# Side-chain edits to a minibinder against TsaE

The binder covers a surface of TsaE where strands, a helix and adjoining loops form a hydrophobic patch, bordered by exposed backbone and acidic side chains. TsaE is a bacterial protein involved in making the tRNA modification threonylcarbamoyladenosine. The structures and binding effects described here, however plausible, are computed rather than measured.

Target sequence: MTTADPEETRALGRLFGELVAAGLVVLLNGDLGAGKTCFAQGVAGGLEVSSESPVTSPSYTLLNIHHGRLPFYHFDLYRLSQVDDLADLGYDEFAEGDGLTLVEWADRMTGALAASVAVSIDILAGQQRRFRFDALDDRGEKLLQQLARKCSCTDKPA

Starting binder, 90 residues: QSRFKKLRYIERQLKFQFRYAKLIIDDPDELEEIEEQLDEIKDEFARYRDDGNGDIDKEYQAKLEELFFKFFLKFGDKEFADVFFPLFKR

Helix 1 of the binder supplies the starting contacts. Each variant is made from, and compared with, the best design so far, called the reference. Residues belong to the binder unless marked as the target's.

## Helix 1 and the hydrophobic patch

For F16D, Y20I and L23Y together, the predicted outcome is a large loss of affinity. In the reference, F16 sits among target L62, L63, F75, L89 and F94, Y20 lies against target T61, L62 and L89, and L23 meets target D85 and L89. The variant cannot be placed reliably on the target. Burying a charged aspartate in this patch is a likely cause, although the edits are not separated.

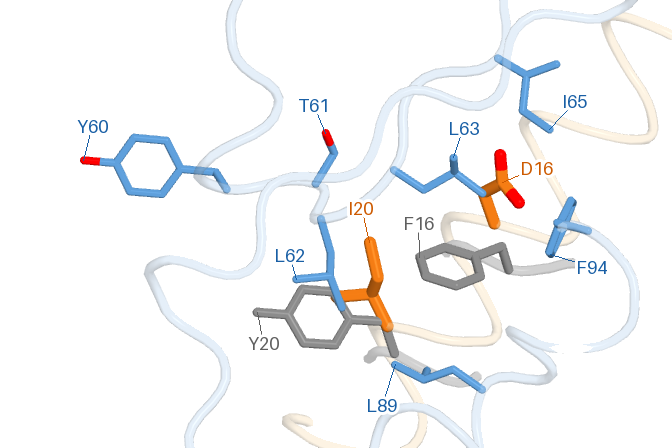
F16D and Y20I are laid onto the earlier pose near target L62, L63, L89 and F94, with old side chains gray, new ones orange and target residues blue. The close-ups each come from a single predicted structure, whose polar contacts are dashed; the description keeps to bonds found in a majority of the models.

Carrying R12E, the modelled complex appears less stable than the reference. R12, on helix 1, hydrogen-bonds to target Y73, rests against that ring and target F94, and forms a salt bridge with target D98. With glutamate, no dependable binding mode emerges. A negative charge probably suits neither the aromatic surface nor the nearby aspartate.

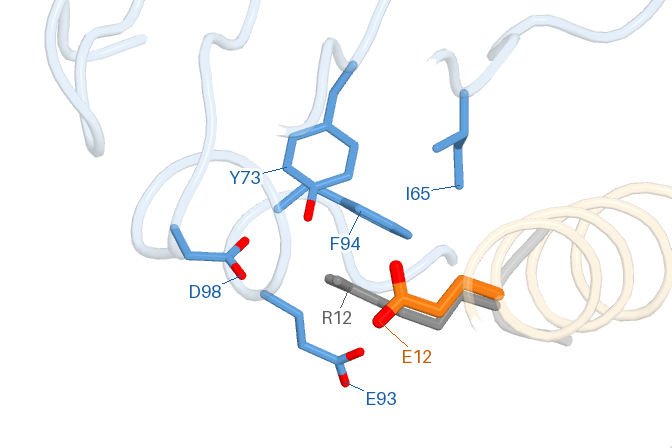
R12E is shown with target Y73, E93, F94 and D98.

## Helices 3 and 4 and the middle of helix 1

The predicted binding outlook for F75M is positive, and this variant becomes the reference. Neither side chain at this helix 3 position keeps a contact with the target. Elsewhere, E65 gains a hydrogen bond to target N64, D77 gains a salt bridge with target R79, and F80 settles against the same arginine. The flexible methionine may act indirectly, by changing how the binder's helices fit together.

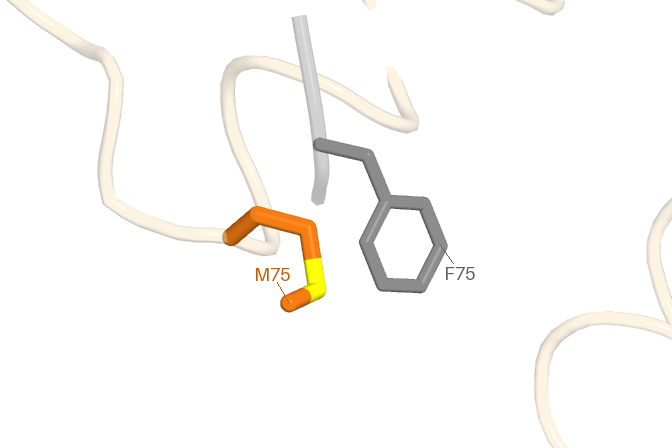
F75M is shown with the old binder laid onto the new pose and no target residue close enough to draw.

When Y9F, F16L and R19A go into helix 1, predicted affinity falls sharply. Y9 lies against target I65, H67 and P71, and F16 fills the hydrophobic patch. R19 touches target L89, hydrogen-bonds to its backbone and pairs with target E93. The edits remove a hydroxyl, an aromatic ring and a charged group, and the variant's placement is too uncertain to show which matters most.

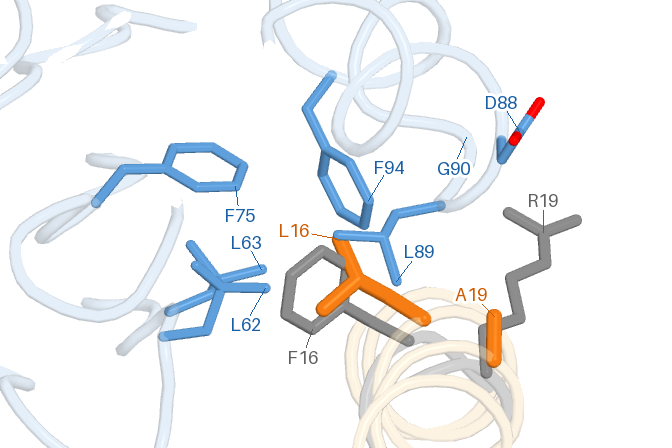
F16L and R19A are shown with target L62, L63, F75, L89 and F94.

The computed verdict on V83S is a loss. Neither valine nor serine at this helix 4 position holds a target contact, yet the binder shifts. E65 loses its hydrogen bond to target N64, F68 leaves target Y60, and D77 separates from target R79. Serine may weaken the internal packing that positions these residues.

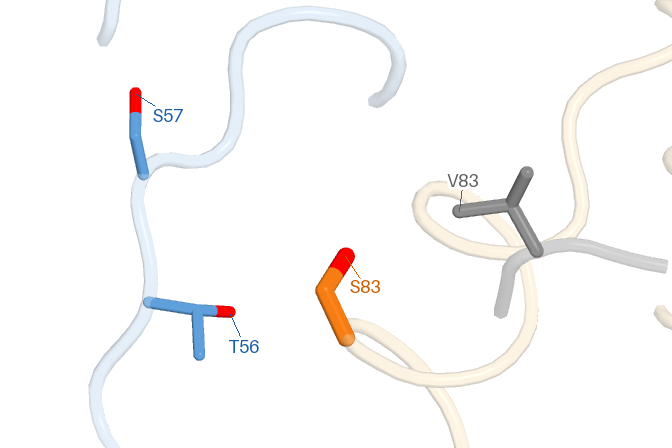
V83S is shown near target T56 and S57, with the old binder laid onto the new pose.

For Y20L, the predicted outcome is lower affinity. Leucine keeps helix 1 in touch with target L62 and L89 but, unlike tyrosine, misses target T61. F84 gains a contact with target R79, while the links from E65, D77 and F80 to target N64, R79 and Y60, respectively, disappear. The longer aromatic side chain seems better able to span this edge of the patch.

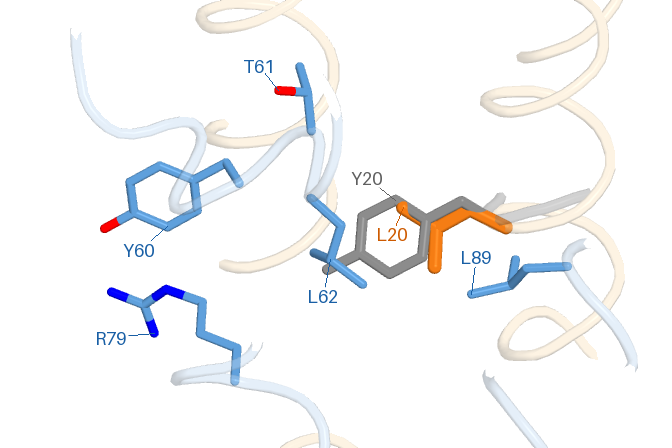
Y20L is shown with target T61, L62 and L89.

Carrying Q1M, R19M and F88W, the modelled complex appears far less stable than the reference, and its geometry is uncertain. Q1, at the chain's start, and F88, in helix 4, have no lasting target contacts to lose. Methionine cannot reproduce the bonds from R19 to target E93 and the backbone of target L89, which makes R19M the likeliest cause, though an unproven one.

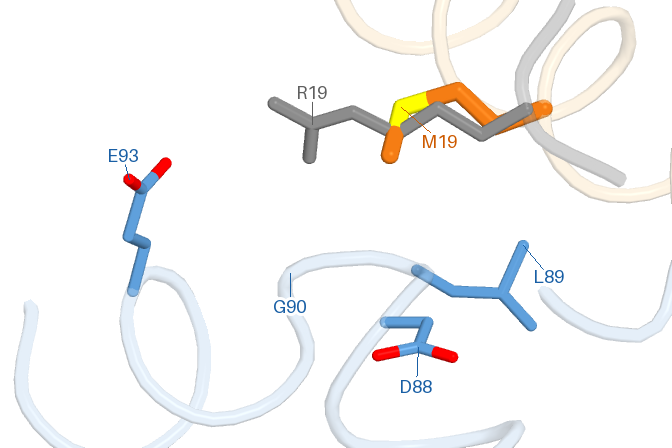
R19M is shown with target D88, L89, G90 and E93.

The predicted binding outlook for F80M is strongly negative. From helix 4, F80 rests against target S59, Y60 and R79, whereas the methionine variant finds no trustworthy position on the target. A flat, rigid ring probably fits against the tyrosine and arginine in a way that a flexible chain cannot.

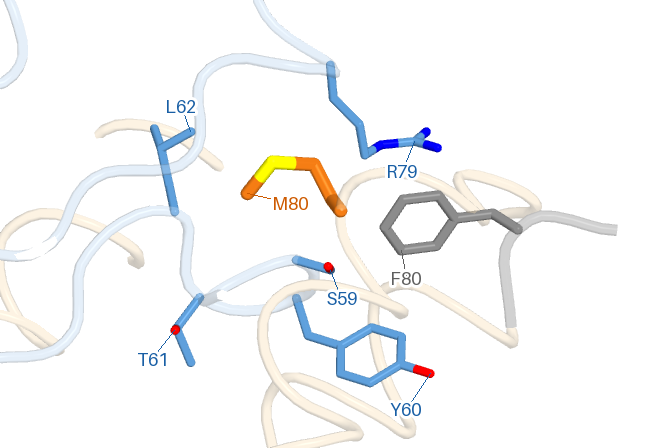
F80M is laid onto the earlier pose beside target S59, Y60 and R79.

When F16L alone goes into the binder, predicted affinity drops steeply. Leucine still reaches target L62, L63, F75 and F94, but no longer target L89. Q13 also loses its hydrogen bond to the backbone of target I65, and R19 its salt bridge with target E93. The patch apparently needs the bulk of phenylalanine to seat helix 1. This edit could by itself explain the earlier loss with Y9F and R19A, whose own effects remain unknown.

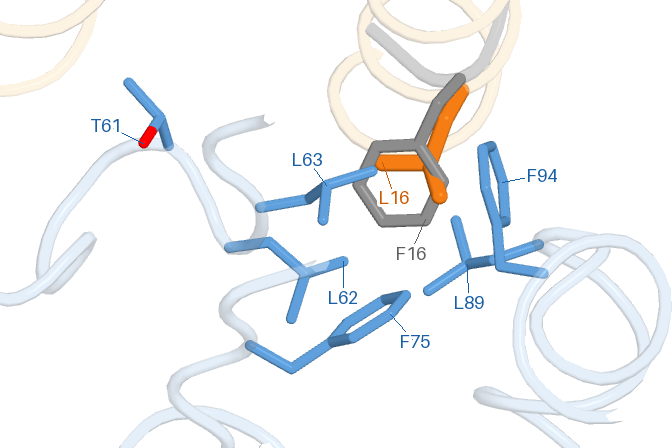
F16L is shown with target L62, L63, F75, L89 and F94.

The computed verdict on F84K is neutral, and the edit is not kept. F84, on helix 4, lies against target L32 and Y78, while lysine only grazes target S57 and S59. These outlying hydrophobic contacts seem to contribute little.

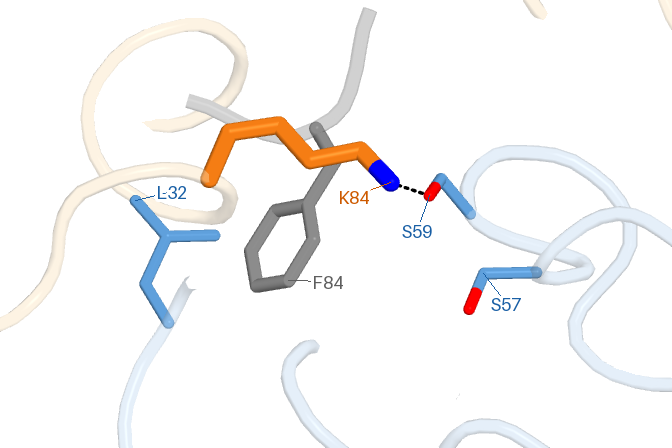
F84K is shown near target L32, S57 and S59, with the old binder laid onto the new pose.

## The start of helix 1 and the target strands

For K5E, Y9L and R12M together, the predicted outcome is a large gain of affinity, and all three join F75M in the reference. Where K5 has no stable contact, E5 touches target H67, although it also lies near the like charge of target D98. L9 keeps the tyrosine's contacts with target I65, H67 and P71. M12 gives up the arginine's hydrogen bond and salt bridge and lies against target Y73 and F94.

The binder also shifts. R8 takes over the pairing with target D98 and Q61 hydrogen-bonds to the backbone of target I65, while D77 parts from target R79 and F80 from target Y60. Methionine plausibly suits the aromatic surface while R8 satisfies the charge, but no single edit can be credited.

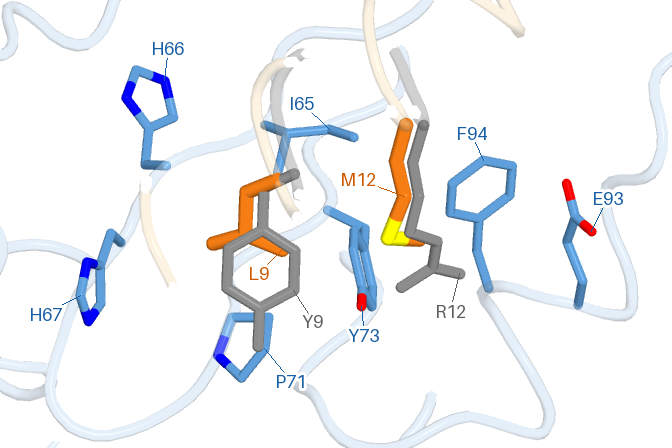
Y9L and R12M are shown with target I65, H67, P71, Y73 and F94.

## The flanking helices and the acidic rim

Carrying V83S, the modelled complex again appears less stable, now against the updated reference. Neither residue at position 83 engages the target consistently, and the contacts do not explain the loss.

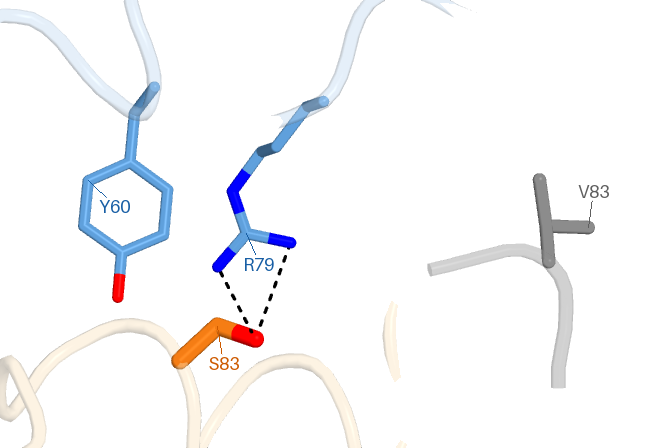
V83S is shown near target Y60 and R79, with the old binder laid onto the new pose.

The predicted binding outlook for E65L is strongly negative. In this reference E65, on helix 3, rests against target T61, whereas leucine makes no persistent contact. The binder moves, Q17 loses its packing against target T61, and Q61 loses both its contact with target N64 and its hydrogen bond to the backbone of target I65. Glutamate may help align this polar part of the interface.

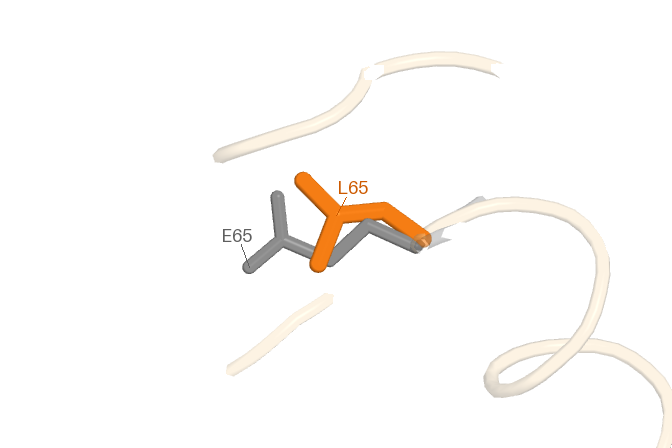
E65L is shown with the old binder laid onto the new pose and no target residue near enough to draw.

When F88L goes into helix 4, predicted affinity roughly holds, and the reference is unchanged. Neither side chain stays in contact with the target, consistent with a position that tolerates a smaller hydrophobic residue.

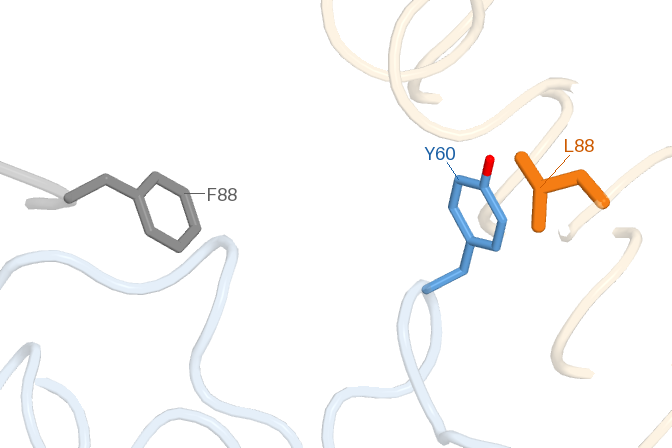
F88L is shown near target Y60, with the old binder laid onto the new pose.

The computed verdict on K6R, R19Y and R90K is a large loss. R6 touches target H67 as K6 does, and terminal position 90 remains unengaged. Y19 only brushes target L89, lacking the arginine's backbone hydrogen bond and its salt bridge with target E93. The binder shifts, restoring the contact between F80 and target Y60 but breaking the bond from Q61 to target I65. R19Y is the most plausible cause, though it is not tested alone.

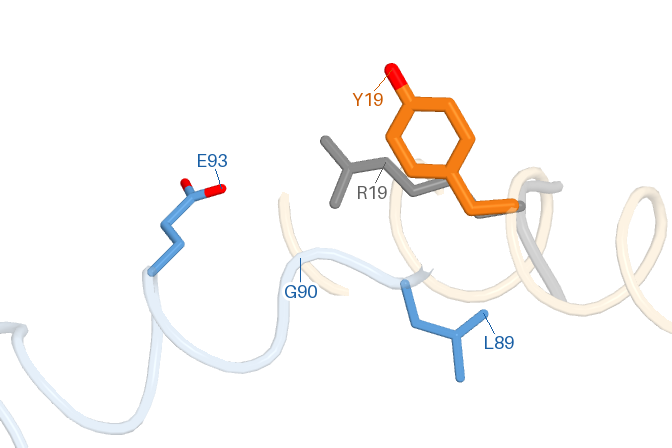
R19Y is shown with target L89, G90 and E93.

## The whole interface

The best design carries K5E, Y9L, R12M and F75M. It is predicted to bind far better than the start, and its interface is modelled with confidence.

Final binder: QSRFEKLRLIEMQLKFQFRYAKLIIDDPDELEEIEEQLDEIKDEFARYRDDGNGDIDKEYQAKLEELFFKFFLKMGDKEFADVFFPLFKR

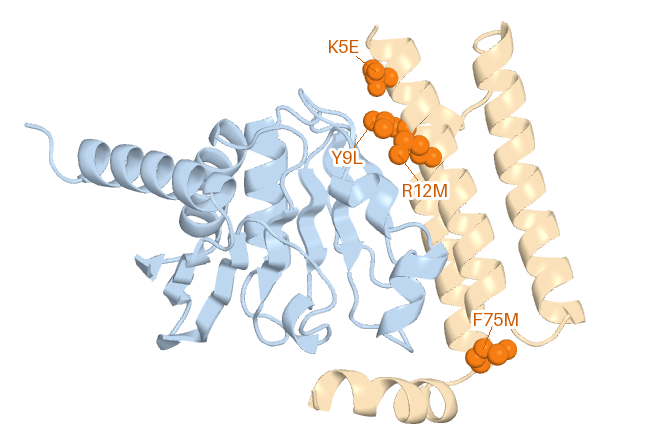
The final complex has the target in pale blue, the binder in pale orange and the side chains that differ from the start as orange spheres.

The predictions favor a helix 1 with phenylalanine at 16 in the hydrophobic patch and tyrosine at 20 along its edge. Nonpolar L9 and M12, favored as a set with E5, cover the target strands. R8 and R19 pair with target D98 and E93, while Q13 and Q17 hydrogen-bond to exposed target backbone. On helix 3, Y60 and Q61 bond to the backbone of target I65, E65 meets target T61, and F68, F69 and F72 gather around target Y60.

The predictions also favor phenylalanine at 80 and, away from direct contact, methionine at 75 and valine at 83. They disfavor glutamate at 12, serine at 83 and leucine at 16, 20 or 65. Every variant that replaces R19 fares much worse, although each carries other edits too.